Mutations in a minibinder against a Rhodothermus marinus ABC transporter related protein

The target was an ABC transporter related protein from Rhodothermus marinus, possibly a single domain of it. Its site combined helices, loops and a short stretch of strand, where aromatic and aliphatic side chains lay among several arginines.

Target sequence: MTPPIELRAVTKRFGPITALAGVSLSVSEGEMFGLVGPDGAGKTTLLRLVAGIARADEGVVRVLGHDLTTEARRIRPFIGYMAQRFSLYGDLTVEENLRFFARLHSTGTDRAWQERLLEMTGLAPFRNRLADYLSGGMKQKLALICTLVYRPRLLLLDEPTTGVDPVARRQFWELLVEFQQEGLTIVLATPYLDEAERCHRVALLHQGRILALDTPEALRASLPGRLFELTATPVREAARRLRTWLAAHRVQLIGNRIHLLLDRDDELTPLLDRLEADGSVQVHDCQPIAPTLENVFLAYLTEQSTHQSKSTMYDET

Starting minibinder, 66 residues: MTEVERKAQKYYRQLQKLVDEGAPEEQFKAVMKEIRDNVFIAIVLEEPQSEPMLQLRRLSEEVLDR

Predicted complex (target, then binder):
Amino acid sequence: MTPPIELRAVTKRFGPITALAGVSLSVSEGEMFGLVGPDGAGKTTLLRLVAGIARADEGVVRVLGHDLTTEARRIRPFIGYMAQRFSLYGDLTVEENLRFFARLHSTGTDRAWQERLLEMTGLAPFRNRLADYLSGGMKQKLALICTLVYRPRLLLLDEPTTGVDPVARRQFWELLVEFQQEGLTIVLATPYLDEAERCHRVALLHQGRILALDTPEALRASLPGRLFELTATPVREAARRLRTWLAAHRVQLIGNRIHLLLDRDDELTPLLDRLEADGSVQVHDCQPIAPTLENVFLAYLTEQSTHQSKSTMYDET
Amino acid sequence: MTEVERKAQKYYRQLQKLVDEGAPEEQFKAVMKEIRDNVFIAIVLEEPQSEPMLQLRRLSEEVLDR
């Protein structure tokens, strides 16, 4: 069975900047696949290559069984792409925006589908409202159904929930799950690790490279040992001191809390006693916790940074 | 002016020429397919409200209504 999306050793450059550096991955049919990483990790570039908007400098991009170097136009009717910075035609109504994209794809007569999309998103009462006058969450939903109105086989979403309130973000996610359950293949680029936790598989992307790719469960299980959440003040001083005793990946500063990754439970008490010994830090609470994808990503980032520093120090002279 | 705006101007001229010539439906279909694939593939691109993009969208709507 050929996966609908396959990248083999893909490299993409923009002048001196390498946006993707030898990326390999595949996405299965009907999969909700997450691309997670910070700004500049290569998420947008990867989506644009799969959409056929940009062209790889090296490697192979195959989409829906077609090599995009020679057959990109064959896949374009089957791709829905919601760009990171989306804007609708504000001088068109909800219905007019939807109908425009349907007609571009010769599906303008599929009025039953258009109506269903309006109803699923709650936009039907607002069909005659200009898109400029929609709320942010309503614009987001309209953009989504404009990509779905011509019944694509693949949906590519570039950070679609950024800047949207928590309720609207949840509603949008529920819509994605509905469409995925109907068989749509979805690739979601997101900075939010909690969204990545809900995907079937996730690629952790950093500086144009895949650090890890697996199910969220397998990624969380890849952290050996025991994880503890420490509340201490001043938190930055606590983290700094812990890092003088522990390897960098074992001390993760997340918000105003510290996550400690230890091999054994009995390491904890001596460590906390040492931390408080000179009075510069107060420990308020420390509890065992289950790991999250954020813990996994930070561990990989710390490990990668250490390797790059060593290599530069010894090799680059 | 952005690359997509330049494409929009190029396709606007191509499409307007076909309108002016009273071209056969198949030529309109070919150009509209290129516009779809090269300009409107993403619902939101740079400058969707820019004058070249609005002009192309409006002419495309007229052609689709034919």

The binder met this site with helix 2, helix 3 and the loop between them. All structures and outcomes here were predicted by computation, and none was measured in an experiment.

1. The first candidate carried p.Glu61Ser in helix 3, where the glutamate had rested against target Phe100. The mutation was predicted to be tolerated, with no clear gain, and the starting design was retained. Ser61 only grazed Phe100, while binder Leu64 gained contact with target Leu104 and lost its backbone hydrogen bond to target Arg103. These small changes may have offset one another.

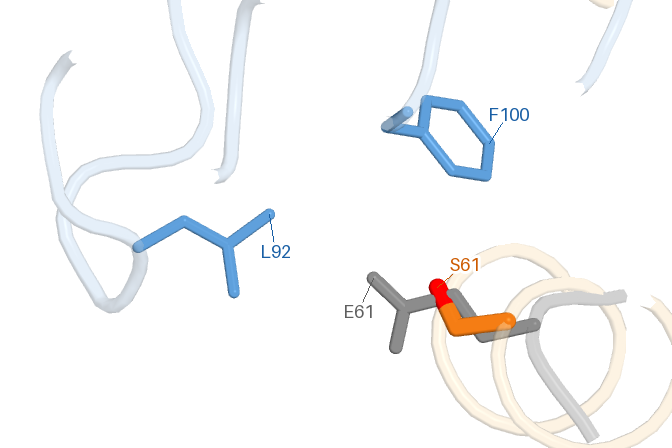
Close-up of p.Glu61Ser, with the old side chain in gray, the new one in orange, and target Leu92 and Phe100 in blue. The close-ups each come from a single predicted structure, whose polar contacts are dashed; only those that persist from model to model count as bonds in the text.

2. In helix 2, p.Asp37Glu lengthened an acidic side chain that had lain against target Arg76. The modelled interaction got weaker, and the mutation was dropped. The complex could not be modelled reliably, so the new contacts were unknown. Since the charge was unchanged, the extra length or flexibility was the likely difficulty.

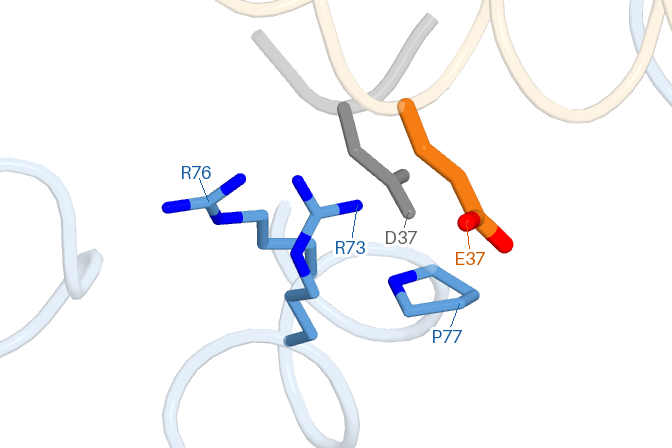
Binder p.Asp37Glu with target Arg73, Arg76 and Pro77.

3. The mutation p.Arg36Lys replaced a helix 2 arginine that had packed against target Leu104 and His105. It was predicted to be severely damaging and was not kept. No dependable binding geometry emerged. Lysine preserves the positive charge but lacks the broad, flat guanidinium group, which suggested that shape mattered on this patch.

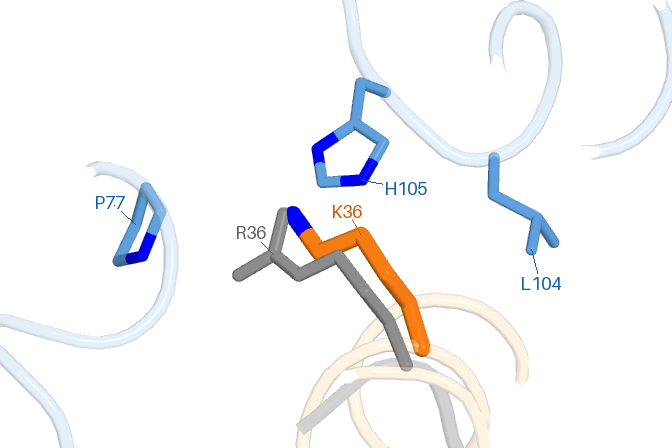
Binder p.Arg36Lys with target Pro77, Leu104 and His105.

4. This candidate combined p.Glu61Gln and p.Asp65Glu in helix 3. Binder Glu61 had touched target Phe100, and binder Asp65 had formed a salt bridge with target Arg103. The modelled interaction got stronger, making this the best design so far. Gln61 reached target Leu92 as well as Phe100, whereas Glu65 only brushed Arg103. Binder Leu64 gained packing against target Phe100 and Leu104 but gave up its backbone hydrogen bond to Arg103. A neutral amide may have suited this hydrophobic patch better than a carboxylate, although neither mutation was tested alone.

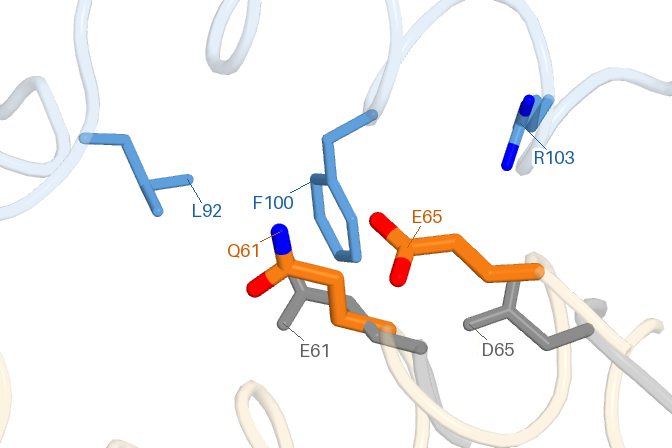
Binder p.Glu61Gln and p.Asp65Glu with target Leu92, Phe100 and Arg103.

5. The next candidate paired p.Glu47Asp in the loop with p.Leu64Phe in helix 3. The glutamate had made only marginal contact with target Ser87, while the leucine had sat against target Phe100, Arg103 and Leu104. Together the mutations made the modelled interaction much weaker, and both were discarded. The binder could not be placed with confidence. A rigid ring may have crowded the space that leucine filled, but the shorter loop side chain could also have contributed.

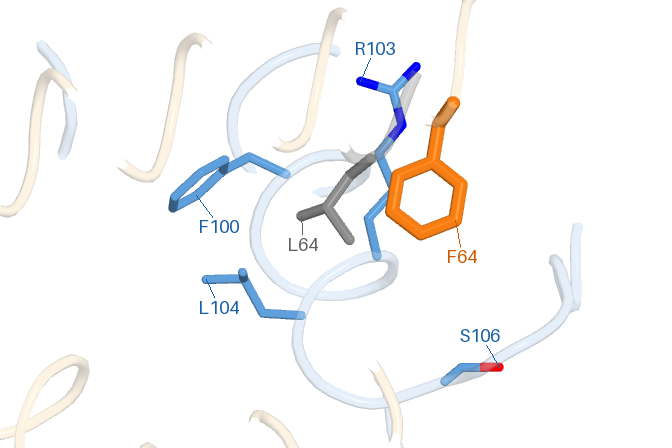
Binder p.Leu64Phe with target Phe100, Arg103, Leu104 and Ser106.

6. With p.Arg57Ala, helix 3 lost a long side chain that had lain across target Tyr89, Leu92 and Phe100 and formed a salt bridge with target Asp91. This was predicted to be highly advantageous, and the candidate became the best design so far. Ala57 still touched Tyr89 and Phe100, and the binder shifted on the target. Binder Glu34 and Asp37 gained salt bridges to target Arg73 and Arg76, respectively, and binder Val39 met target Phe101. Meanwhile, binder Phe40 left target Phe100 and Leu104, and binder Gln61 left Leu92. Removing bulk probably let helix 2 settle into an arrangement worth more than the lost salt bridge.

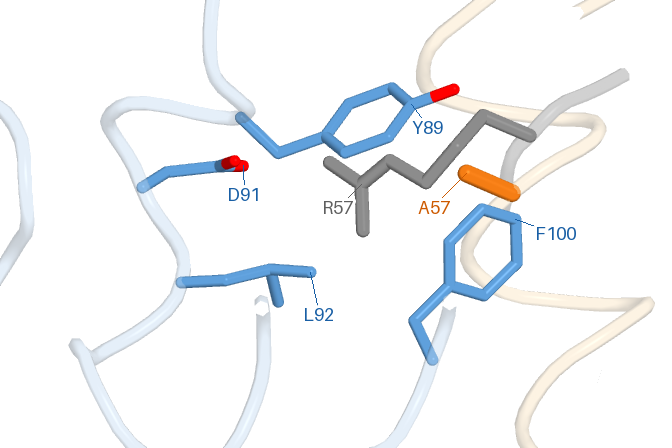
Binder p.Arg57Ala with target Tyr89, Asp91, Leu92 and Phe100.

7. In the loop, p.Gln49Met changed a residue that had packed against target Ser87 and Tyr89. The modelled interaction got far weaker, so glutamine stayed. The prediction gave no trustworthy placement. Methionine is similar in length but has no amide, so this position may have needed a polar group next to the target's loop.

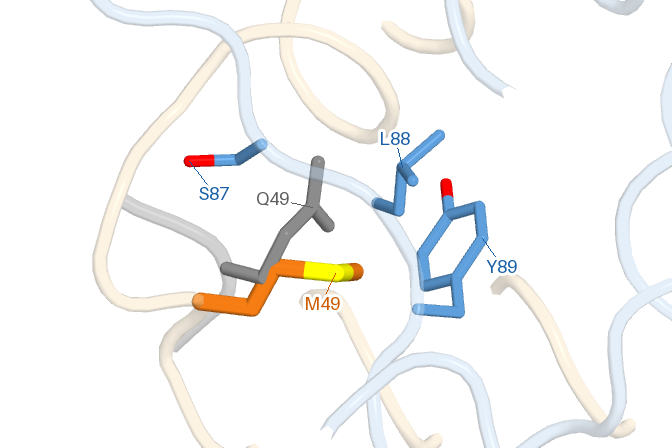
Binder p.Gln49Met, overlaid on the earlier design's pose, with target Ser87, Leu88 and Tyr89.

8. This candidate carried p.Phe40Tyr in helix 2 and p.Glu65Leu in helix 3. In the shifted binder, Phe40 had nestled among target Ala51, Ile53, Arg76, Ile79 and Tyr81, and Glu65 had leaned on target Arg103. The pair was predicted to be strongly damaging and was rejected. No reliable complex was available to inspect. Burying a hydroxyl in a largely hydrophobic pocket could have been costly, as could removing a polar partner for Arg103, and the effects could not be separated.

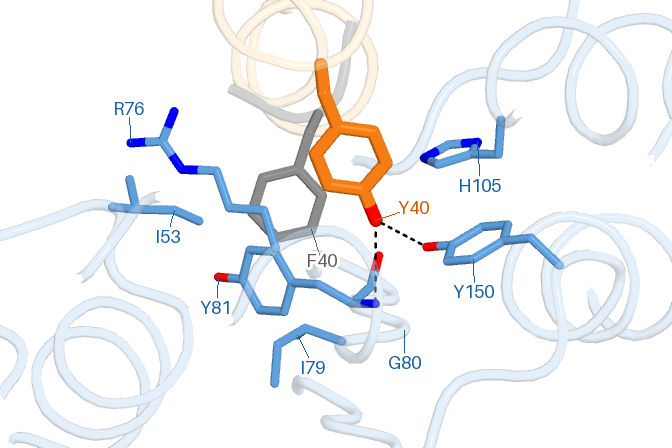
Binder p.Phe40Tyr with nearby target residues, including Ile53, Arg76, Ile79 and Tyr81.

9. Here p.Asp37Glu was combined with p.Glu65Arg. Binder Asp37 had by now formed salt bridges with target Arg73 and Arg76, while binder Glu65 lay against target Arg103. A much weaker modelled interaction followed, and neither mutation was carried forward. The binder's position was uncertain. Arg65 may have been repelled by Arg103, but glutamate at position 37 had already been unfavorable alone in candidate 2, so either or both could have been responsible.

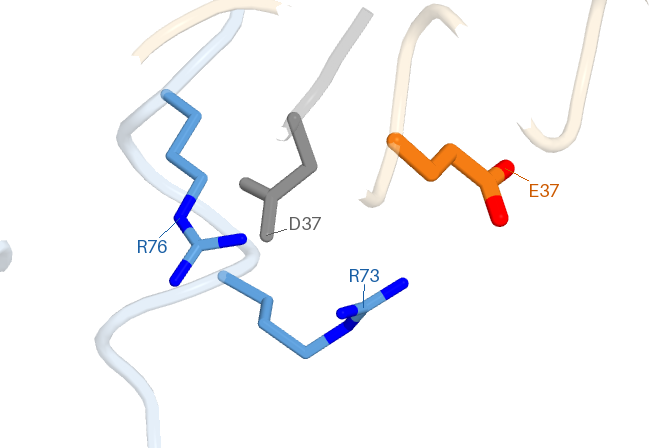
Binder p.Asp37Glu with target Arg73 and Arg76.

10. The mutation p.Ile35Ser replaced a helix 2 isoleucine that had scarcely reached target Leu104. It was predicted to be very damaging, and isoleucine was retained. No convincing bound arrangement was found, and so slight a contact did not explain the loss. Isoleucine may instead have supported the binder's own fold, which a small polar serine would do poorly.

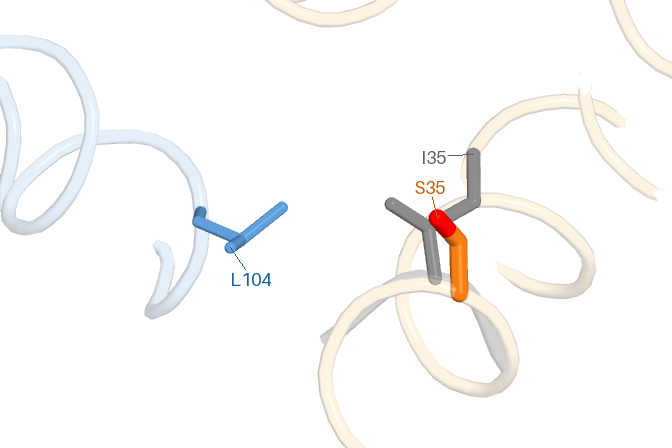
Binder p.Ile35Ser, overlaid on the earlier design's pose, with target Leu104.

11. Near the end of helix 3, p.Glu65Tyr put an aromatic ring where glutamate had contacted target Arg103. The modelled interaction got much weaker, and the best design so far stood. Tyr65 packed against target Arg99 instead, and binder Asp37 lost its packing against target Arg73. The bulky ring seemed a poor substitute for a smaller polar group beside Arg103.

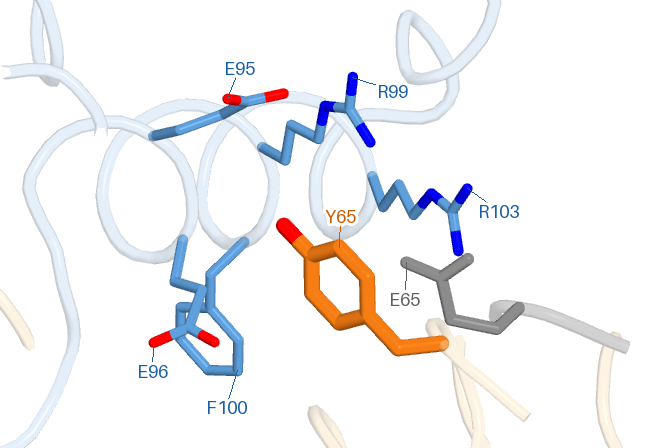
Binder p.Glu65Tyr with target Glu95, Glu96, Arg99, Phe100 and Arg103.

12. The loop mutation p.Pro48Ala removed a proline that had no consistent contact with the target at this stage. It was predicted to be advantageous, and this candidate became the best design so far. Ala48 itself only skimmed target Ser87. However, binder Gln49 regained a hydrogen bond to the backbone of target Leu88, and binder Ile41 and Ser60 packed against target Arg76 and Phe100, respectively. Binder Glu46 no longer sat near the like charge of target Asp158. Packing was lost between binder Val39 and target Phe101, and between binder Ile43 and target Tyr81. The benefit was probably indirect, with the loop adjusting once proline no longer restrained its backbone.

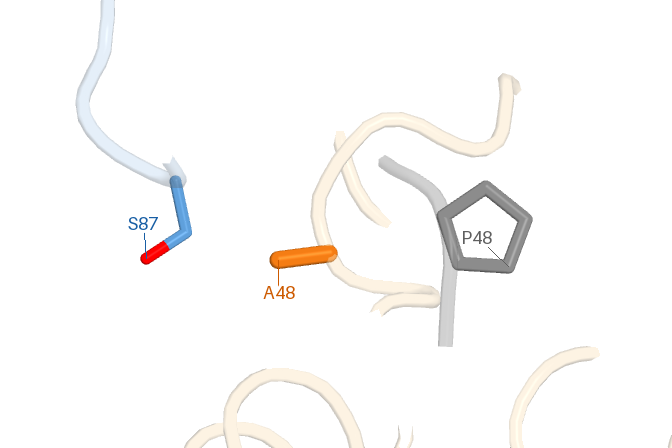
Binder p.Pro48Ala near target Ser87, with the old binder overlaid on the new pose.

13. This candidate joined p.Glu34Arg and p.Leu45Val in helix 2. The glutamate had formed a salt bridge with target Arg73, and the leucine had rested on target Arg48 and Ile53. The modelled interaction became far weaker, and both mutations were set aside. The structure was too uncertain to assign contacts. Charge reversal could have turned attraction into repulsion, and valine may have fallen short of leucine's partners, but neither cause was isolated.

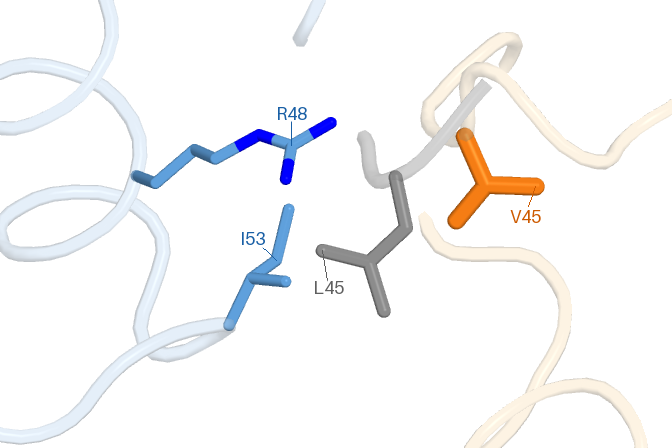
Binder p.Leu45Val with target Arg48 and Ile53.

14. With p.Glu65Asn, a neutral amide replaced a glutamate that by then had a salt bridge to target Arg103. The change was predicted to be tolerated but brought no clear gain, so glutamate remained. Asn65 made a hydrogen bond to Arg103, suggesting that a polar partner could serve here without a negative charge.

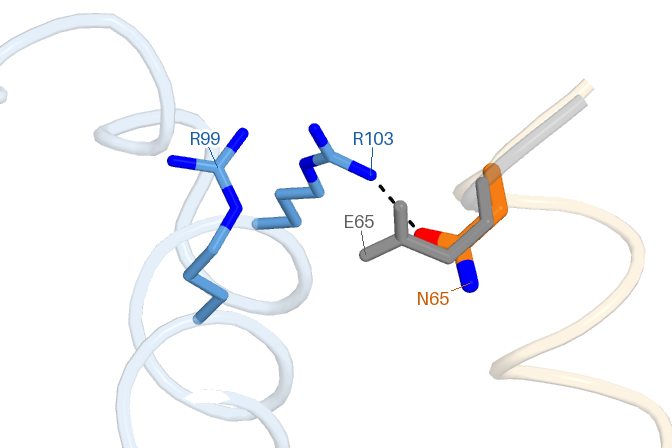
Binder p.Glu65Asn with target Arg99 and Arg103.

The best design overall was candidate 12, which carried p.Pro48Ala, p.Arg57Ala, p.Glu61Gln and p.Asp65Glu. Its modelled interaction was much stronger than that of the starting design, and its interface was predicted with confidence.

Final sequence: MTEVERKAQKYYRQLQKLVDEGAPEEQFKAVMKEIRDNVFIAIVLEEAQSEPMLQLARLSQEVLER

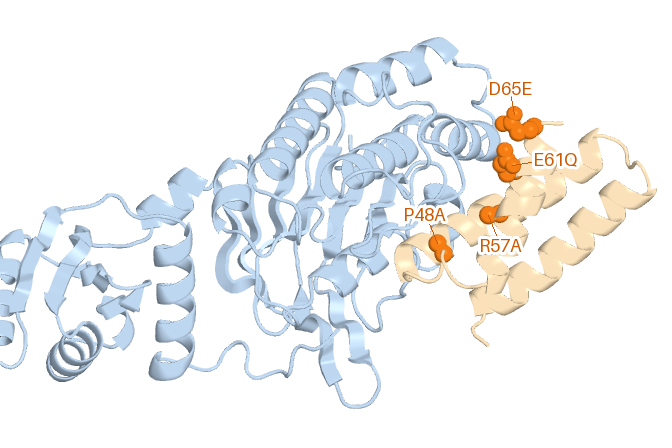
The whole final complex, with the target in pale blue, the binder in pale orange, and side chains that differ from the start as orange spheres.

For this target, the predictions favored hydrophobic packing bordered by acidic partners for its arginines. On binder helix 2, Phe40 filled the pocket around target Ile53, Ile79 and Tyr81, with binder Val44 and Leu45 against target Arg48 and Ile53. Binder Glu34 paired with target Arg73, binder Asp37 with target Arg73 and Arg76, and binder Arg36 covered target Leu104 and His105. The loop fared best with alanine at 48 and glutamine at 49. Helix 3 did best with a small residue at 57 facing target Tyr89, Gln61 and Leu64 over target Phe100, and an acid or small amide at 65 for target Arg103.

The predictions disfavored lysine at binder position 36, glutamate at 37 and methionine at 49, however conservative these looked, along with serine at 35 and tyrosine at 65. Arginine at 34, tyrosine at 40, valine at 45, aspartate at 47, phenylalanine at 64, and leucine or arginine at 65 appeared only in pairs predicted to be damaging, so the case against each was less certain.